Scientist: A tryptophan stands out at one end of this site on a bacterial TIGR00725 family protein, our target. Its sequence is: MRHKQVAVIGDADASPEAEAFAEELGRVIGRNGWALISGGRDGVMGAASRGCRDAGGVVVGILPTSDDSAGNPHCQVLLPTGMGWTRNSLTALAGDVVVAIGGRAGTLSEIAFAWSYGKPVLAATGFGGWSERLAGEAIDDRRPDRLEPVADARAAEALLRRLLGSEDGA

The starting minibinder, 65 residues long, is: MSEEEFEEVLEETIYTGSDEEVKEKVKKILEKEGLSEEEREEVLEGFMENFREVKKMVKVVDSNN

A model of the two together, with the target as the first chain:
């Protein structure tokens, strides 16, 4: 069976506070035996990758370019795609759950992909950006659920364990 | 289409751009990339699908503020 996979999305140029949260979230992902999926670059992606790697987890980066030179040093697997912006769909699709941390237009596009693909989306609060603006929102009647707000890594872990570690019959 | 070009188009258009205005901006960018007409149309359709979803999210946020 493959690992459960958590996609973490956010800006390559993020505040220290957003990076600290991302790193702690990465540790959560790694110590729970889940794989971390990201766009493979710096900022949120790099911090989450480092935390997950430090906790012994599997770290995968999916890059928009045709070579891997922009990959952060914590990814064990780098996938250069050459797809440019369309790589954002792959990051979203690869997650069993998607966690958004802050973010500008690129992150918003990834949130939109995740939502349209039916993925559970956790939206970090306290770091601004589109994750904060969208936290708690229901988007349309295609789905009955909302983007779930998470204020810290502990809350994120509790929700991720419920979503990914469901008991038999759940 | 690079991530930077994509982000610029989104930032310019998510509040005010009509679908037709956005299509024109994206088509112009794609013409510079040496893609065939068929390749450009496929990329454009993918972009517009995502753009429409993004607009829904922006609209929800604006409606609640």
């Amino acid at each position: 069976m493959r690992h459960k996979q958590v996609a973490v999305i956010g800006d390559a140029d993020a505040s220290p506070e957003a990076e600290a949260f991302a790193e702690e979230l990465g540790r959560v992902i790694g110590r729970n035996g889940w794989a971390l999926i990201s766009g493979g670059r710096d900022g949120v992606m790099g911090a989450a990758s480092r935390g997950c790697r430090d906790a012994g987890g599997v770290v995968v980066g999916i890059l928009p370019t045709s070579d891997d030179s922009a990959g952060n040093p914590h990814c064990q697997v780098l996938l250069p795609t050459g797809m440019g912006w369309t790589r954002n769909s792959l990051t979203a699709l690869a997650g069993d759950v998607v966690v958004a941390i802050g973010g500008r237009a690129g992150t918003l596009s990834e949130i939109a992909f995740a939502w349209s693909y039916g993925k559970p989306v956790l939206a970090a609060t306290g770091f601004g950006g589109w994750s904060e603006r969208l936290a708690g929102e229901a988007i349309d009647d295609r789905r009955p659920d909302r983007l779930e707000p998470v204020a810290d890594a502990r809350a994120a872990e509790a929700l991720l364990r419920r979503l990914l570690g469901s008991e038999d019959g759940a | 289409m690079s991530e930077e070009e994509f982000e610029e188009v989104l930032e310019e258009t998510i509040y005010t751009g009509s679908d037709e205005e956005v299509k024109e901006k994206v088509k112009k960018i794609l013409e510079k990339e040496g893609l065939s007409e068929e390749e450009r149309e496929e990329v454009l359709e993918g972009f517009m699908e995502n753009f429409r979803e993004v607009k829904k999210m922006v609209k929800v946020v604006d409606s609640n503020n």

How do they meet?

Colleague: That tryptophan is the target's Trp85, and the binder's first and third helices both touch it. The third continues past the target's Ser109 toward Trp130 and Asp140. All structures and outcomes here are computed, with no binding measured.

Scientist: The starting design is our reference until another beats it. Binder Val54, in helix 3, rests against the target's Leu108 and Ser109. By your best estimate, does V54I strengthen, weaken or preserve binding?

Colleague: Preserves it, by this prediction, so the reference stays. Isoleucine touches the same residues, and its extra carbon seems to add little.

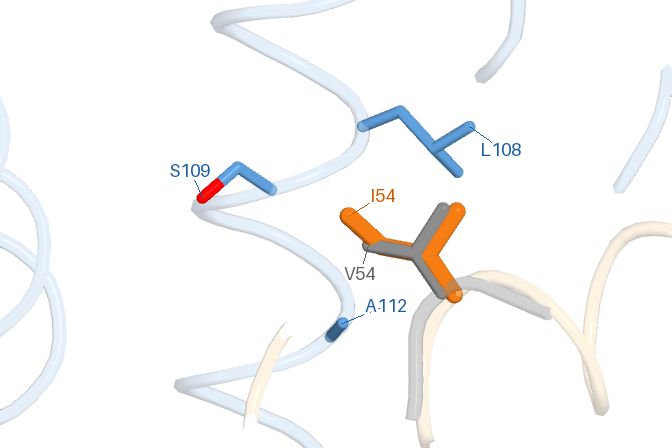
V54I beside target Leu108, Ser109 and Ala112, with the old side chain gray, the new one orange and target residues blue. Dashes in these pictures mark polar contacts in a single prediction; the text counts only contacts that most of the models share.

Scientist: Binder Arg40, in helix 3, has no lasting target contact. Is R40K predicted to bind worse than the reference?

Colleague: No, about equally, and Arg40 stays. Lysine also finds no steady partner, as seems reasonable for a like-charged swap away from the interface.

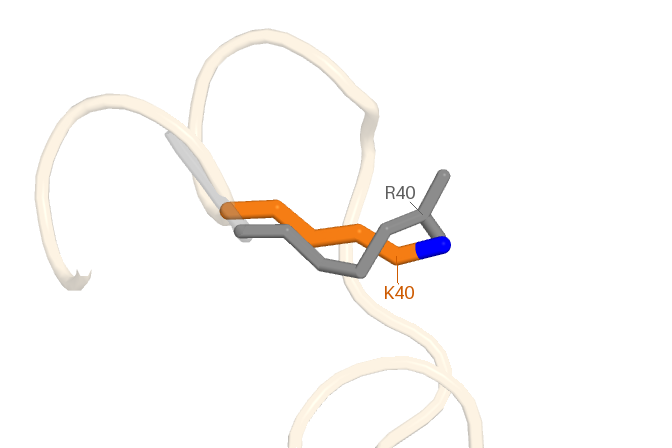
R40K, with no target residue near enough to draw.

Scientist: In helix 1, binder Glu7 lies against the target's Gly106. Is E7D likely to harm binding?

Colleague: No, a large benefit is predicted, and this design becomes the reference. Asp7 only grazes target Ala105 and Gly106. Binder Met1 loses its backbone hydrogen bond to target Trp85, and binder Phe6 leaves target Ser109. A shorter side chain may relieve crowding, though the contacts alone don't explain the gain.

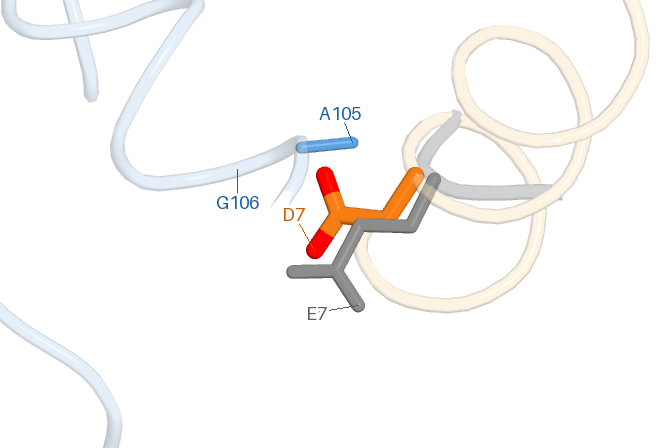
E7D beside target Ala105 and Gly106.

Scientist: Binder Asn50, in helix 3, touches the target's Trp85, Ser109 and Phe113, hydrogen bonding to the serine's backbone and side chain. Does N50D bind more tightly than the reference?

Colleague: No; predicted binding is far weaker. No reliable pose emerges, so the new contacts are unknown. Aspartate lacks the amide's hydrogen bond donor and would probably bury a charge.

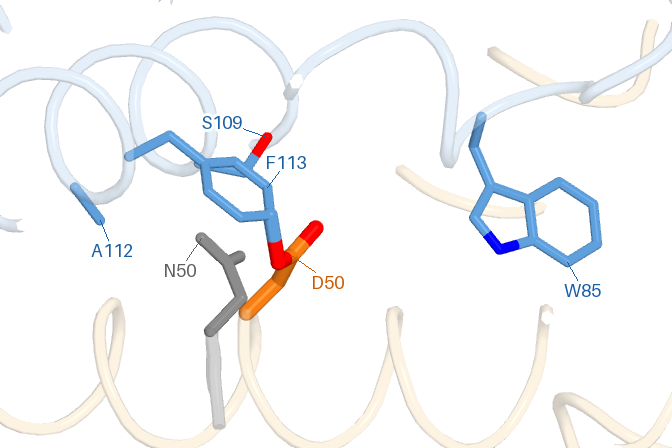
N50D among target Trp85, Ser109, Ala112 and Phe113.

Scientist: Binder Asp7 just brushes the target's Ala105 and Gly106. Is it true that D7Y would leave binding unaffected?

Colleague: No, binding is expected to drop. Tyrosine presses against target Gly106, as glutamate does. Both trail aspartate, suggesting that this spot suits a short side chain.

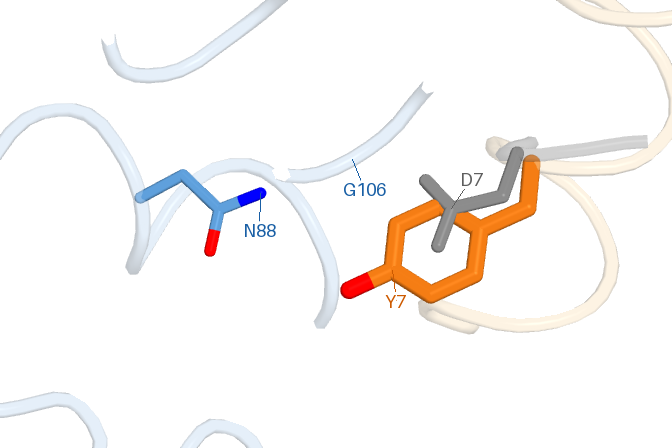
D7Y near target Asn88 and Gly106.

Scientist: Binder Met1, at the chain's start, has no steady contact, while Phe6 in helix 1 touches target Trp85 and Val58 in helix 3 touches target Trp130. True or false: the design with M1F, F6A and V58T binds less tightly than the reference.

Colleague: True, as modelled. Phe1 lies against target Trp85 and makes a backbone hydrogen bond with it, while Ala6 and Thr58 keep their tryptophan partners. Contacts also appear elsewhere, including binder Tyr15 with target Trp130. Losing a ring at 6 or adding polarity at 58 might outweigh those gains, but the mutations can't be judged separately.

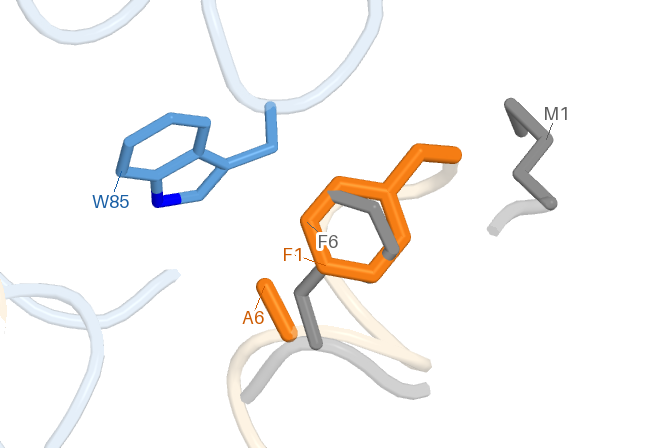
M1F and F6A beside target Trp85, with the old binder overlaid on the new pose.

Scientist: Binder Phe47, in helix 3, also leans on target Trp85. Would you estimate that F47M strengthens, weakens or preserves binding?

Colleague: Weakens it greatly, by this prediction. Methionine still reaches the tryptophan, but helix 1 contacts rearrange, with binder Glu3 leaving target Pro64. A flexible chain probably supports the indole less well than a flat ring does.

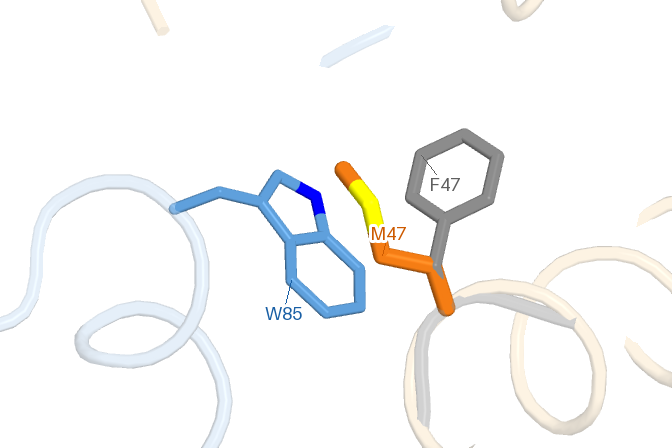
F47M against target Trp85.

Scientist: Further along helix 3, binder Met57 nestles among the target's Leu108, Ile111, Ala112, Trp115, Leu134 and Ile139. Is M57Q worse at binding than the reference?

Colleague: Yes, far worse in the prediction, with no trustworthy placement of the binder. Glutamine is similar in length, but its amide would presumably give up water for a greasy pocket that offers little in return.

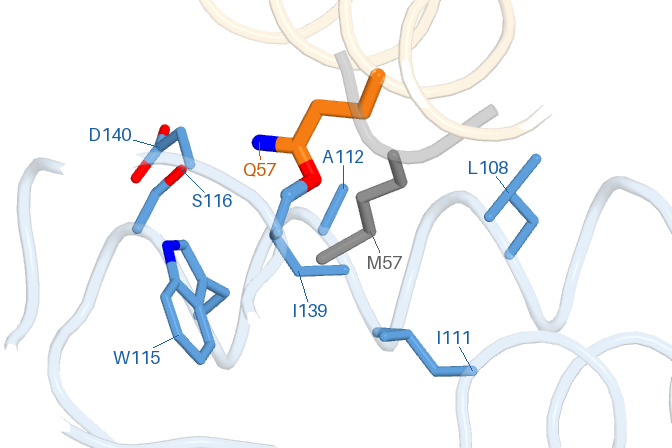
M57Q amid target Leu108, Ile111, Ala112, Trp115 and Ile139.

Scientist: Binder Glu3, in helix 1, forms salt bridges with the target's Arg41 and Arg87 and touches its Pro64. Is E3Q likely to be harmful?

Colleague: Yes, it is predicted to be very harmful. Gln3 hydrogen bonds to target Arg87, but both bridges go. Binder Glu4 picks up target Arg41 without rescuing the design, so the arginines appear to need a negative charge at position 3 itself.

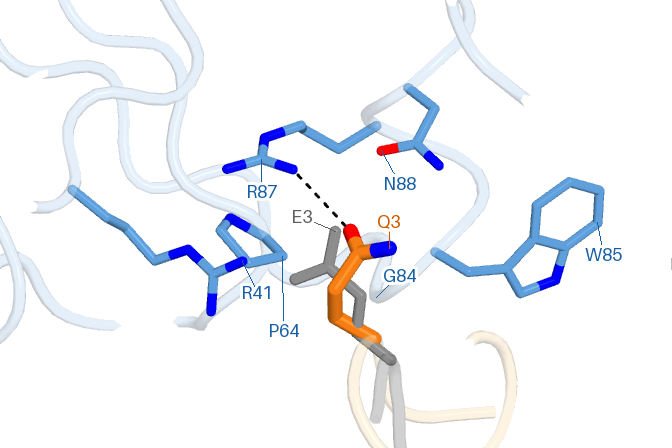
E3Q near target Arg41, Pro64, Trp85 and Arg87.

Scientist: Binder Lys56, in helix 3, pairs with the target's Asp140 but sits near its like-charged Arg142. Does K56E bind more tightly than the reference?

Colleague: No; computed binding is much weaker. Glu56 loses the salt bridge and merely skims target Ile139. It forms no bridge to the arginine, and the aspartate probably repels it.

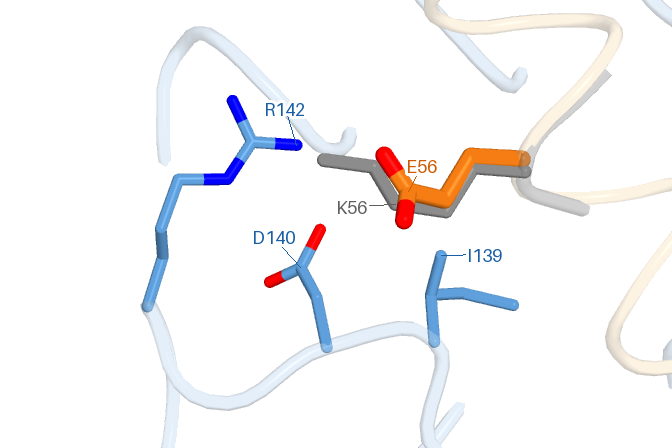
K56E near target Ile139, Asp140 and Arg142.

Scientist: Along helix 3, binder Val43 grazes target Trp85 and Thr86, Asn50 hydrogen bonds to target Ser109, and Asn64 to target Glu137. Would V43A, N50Y and N64L together leave binding unaffected?

Colleague: No, predicted binding drops sharply, and the pose is too uncertain to read. Tyrosine may be too bulky at 50, and leucine's side chain cannot hydrogen bond at 64, but this design isolates no single cause.

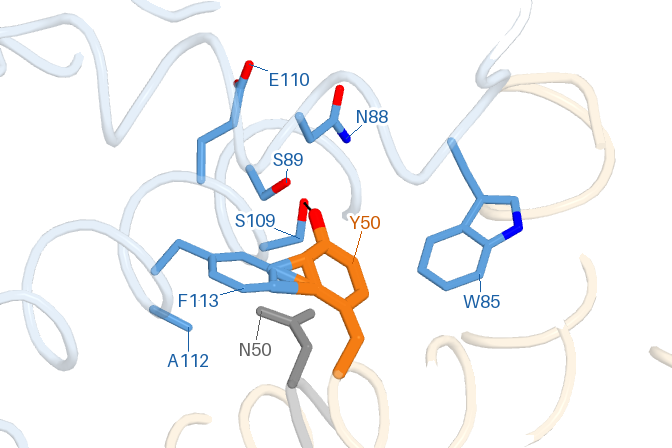
N50Y among target Trp85, Ser109, Ala112 and Phe113.

Scientist: Back to binder Phe47, against target Trp85. True or false: F47L binds less tightly than the reference.

Colleague: True, far less tightly, as modelled. Leucine keeps that contact, but as with methionine, binder Glu3 leaves target Pro64 and binder Glu11 loses its hydrogen bond to target Ala105's backbone. Both replacements are hydrophobic, so the aromatic ring's size and shape seem to matter.

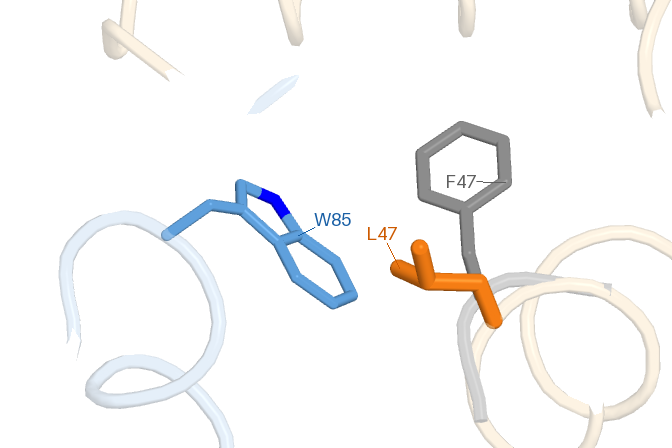
F47L against target Trp85.

Scientist: Next door, binder Gly46 scarcely reaches target Trp85. What is your estimate for G46L: stronger, weaker or preserved binding?

Colleague: Stronger, by this prediction, and the new reference carries G46L with E7D. Leu46 lies against the target's Trp85, Thr86 and Phe113. Binder Val43 also settles onto target Thr86, and binder Glu53 onto target Ala112. Leucine probably fills a gap beside the aromatic rings, and may steady the helix too.

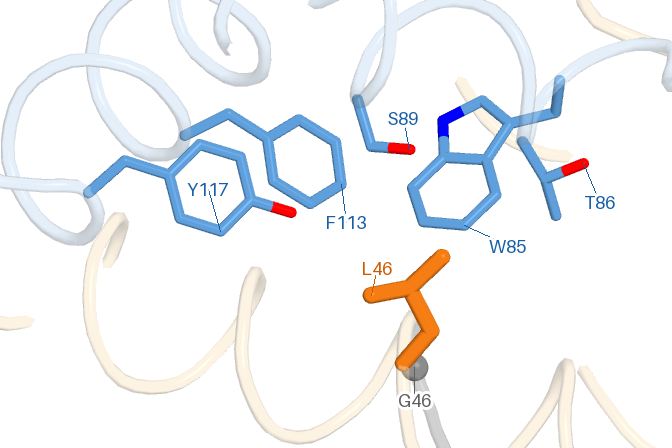
G46L among target Trp85, Thr86, Ser89, Phe113 and Tyr117.

Scientist: Binder Asn50 still hydrogen bonds to both the backbone and side chain of target Ser109. Is N50Q worse at binding than this reference?

Colleague: Yes, it is predicted to be far worse. Gln50 keeps the bond to the backbone but loses the other, and binder Leu46 parts from target Thr86 and Phe113. The extra methylene probably misplaces the amide and disturbs its neighbor.

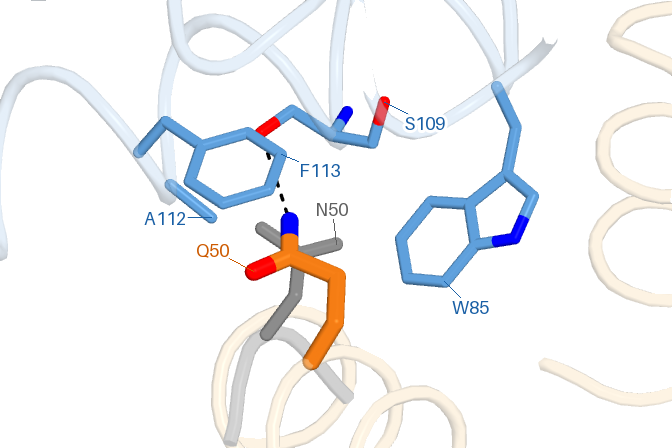
N50Q among target Trp85, Ser109, Ala112 and Phe113.

Scientist: At the end of helix 3, binder Asn64 hydrogen bonds to target Glu137. Is N64Y likely to hurt binding?

Colleague: Yes, harm is expected. Tyrosine finds no stable contact with the target, so the missing hydrogen bond is a plausible cause.

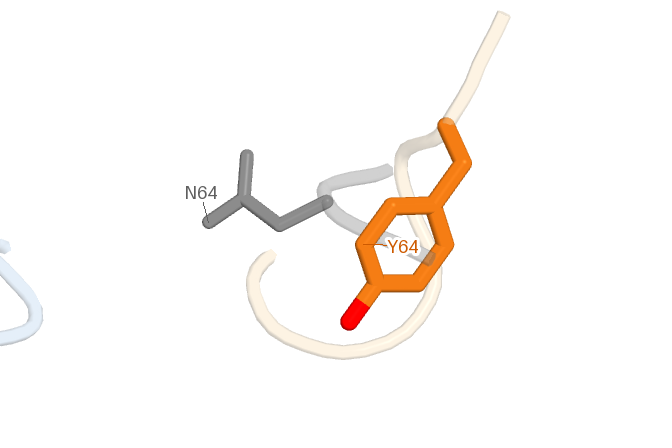
N64Y, with the old binder overlaid on the new pose and no target residue near enough to draw.

Scientist: Starting again from binder Asn64 and its bond to target Glu137, does N64H bind more tightly than the reference?

Colleague: No, predicted binding is essentially unchanged, and Asn64 stays. Histidine keeps the hydrogen bond, which suggests that a compact donor is enough here.

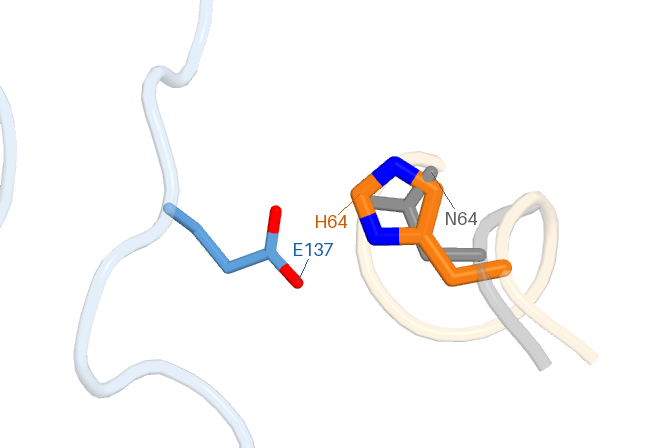
N64H beside target Glu137.

Scientist: Binder Val61, in helix 3, sits against the target's Trp130, Arg133 and Leu134. Is it true that V61I would leave binding unaffected?

Colleague: No, modelled binding falls. Ile61 touches the target's Leu134 and Glu137 but loses its Trp130 and Arg133. The larger side chain apparently fits valine's niche poorly.

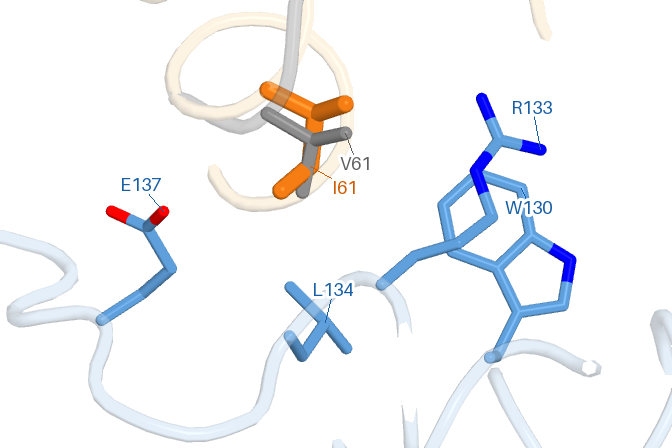
V61I among target Trp130, Arg133, Leu134 and Glu137.

Scientist: Binder Val43 now rests on target Thr86. True or false: V43A alone binds less tightly than the reference.

Colleague: True, according to the prediction. Ala43 only brushes target Trp85, and binder Asn50 loses contact with that tryptophan, although binder Met1 gains it. Alanine seems too short to cover this edge of the site.

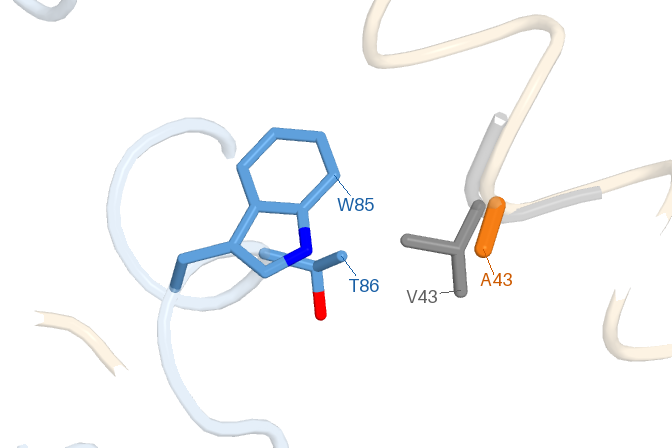
V43A beside target Trp85 and Thr86.

Scientist: Binder Ile14, in a loop, grazes target Leu108 and Trp130. Binder Glu53, in helix 3, touches target Ala112 and Ser116 and bridges to target Arg142, close to the target's negative Asp140. The binder's terminal Asn65 has no steady partner. Do you estimate that I14M, E53M and N65Q together strengthen, weaken or preserve binding?

Colleague: Strengthen it, by this prediction, so all three join the reference. Met14 lies on target Trp130, Met53 meets target Ala112 and Trp115, and Gln65 just reaches target Arg133. Added nonpolar contact and less repulsion from the aspartate may outweigh the lost salt bridge, but no one mutation can take the credit.

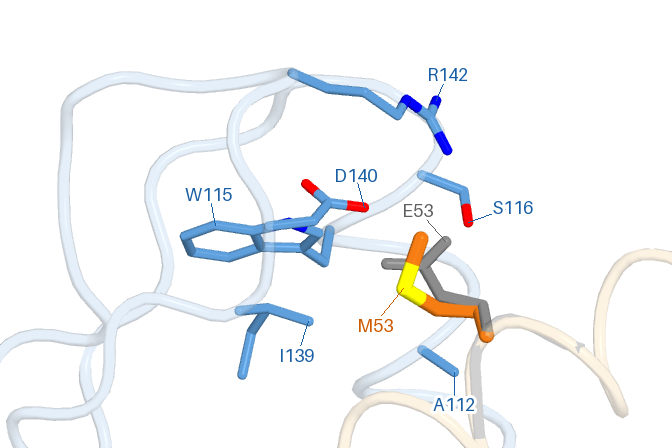
E53M near target Ala112, Trp115, Ser116, Asp140 and Arg142.

Scientist: Which design comes out best overall?

Colleague: The one carrying E7D, I14M, G46L, E53M and N65Q. It is predicted to bind far better than the start, with a confidently modelled interface. Its sequence is: MSEEEFDEVLEETMYTGSDEEVKEKVKKILEKEGLSEEEREEVLELFMENFRMVKKMVKVVDSNQ

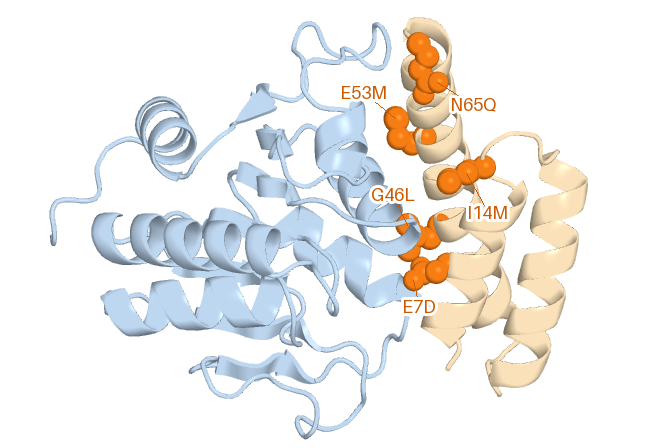
The final complex, with the target pale blue, the binder pale orange and side chains that differ from the start as orange spheres.

Scientist: So what does this target want from a binder?

Colleague: The predictions favor a closely fitted, mostly hydrophobic face on helix 3. Around the target's Trp85 and Thr86, that means binder Val43, Leu46 and an aromatic ring at 47, with Phe6 alongside. Further on, binder Met57 fills the nonpolar pocket and Val61 fits against target Trp130. Methionines at binder positions 14 and 53 extend that surface, though their support comes only from a combined change.

They also favor specific polar partners: binder Glu3 for the target's Arg41 and Arg87, Asn50 for target Ser109, Lys56 for target Asp140, and asparagine or histidine at 64 for target Glu137. Binder position 7 does best with the short aspartate.

They disfavor removing or reversing the charges at 3 and 56, putting a polar side chain at 57, giving up the ring at 47, and charging or lengthening the residue at 50. Size needs judging position by position, since isoleucine in place of valine is predicted to be harmless at 54 but costly at 61.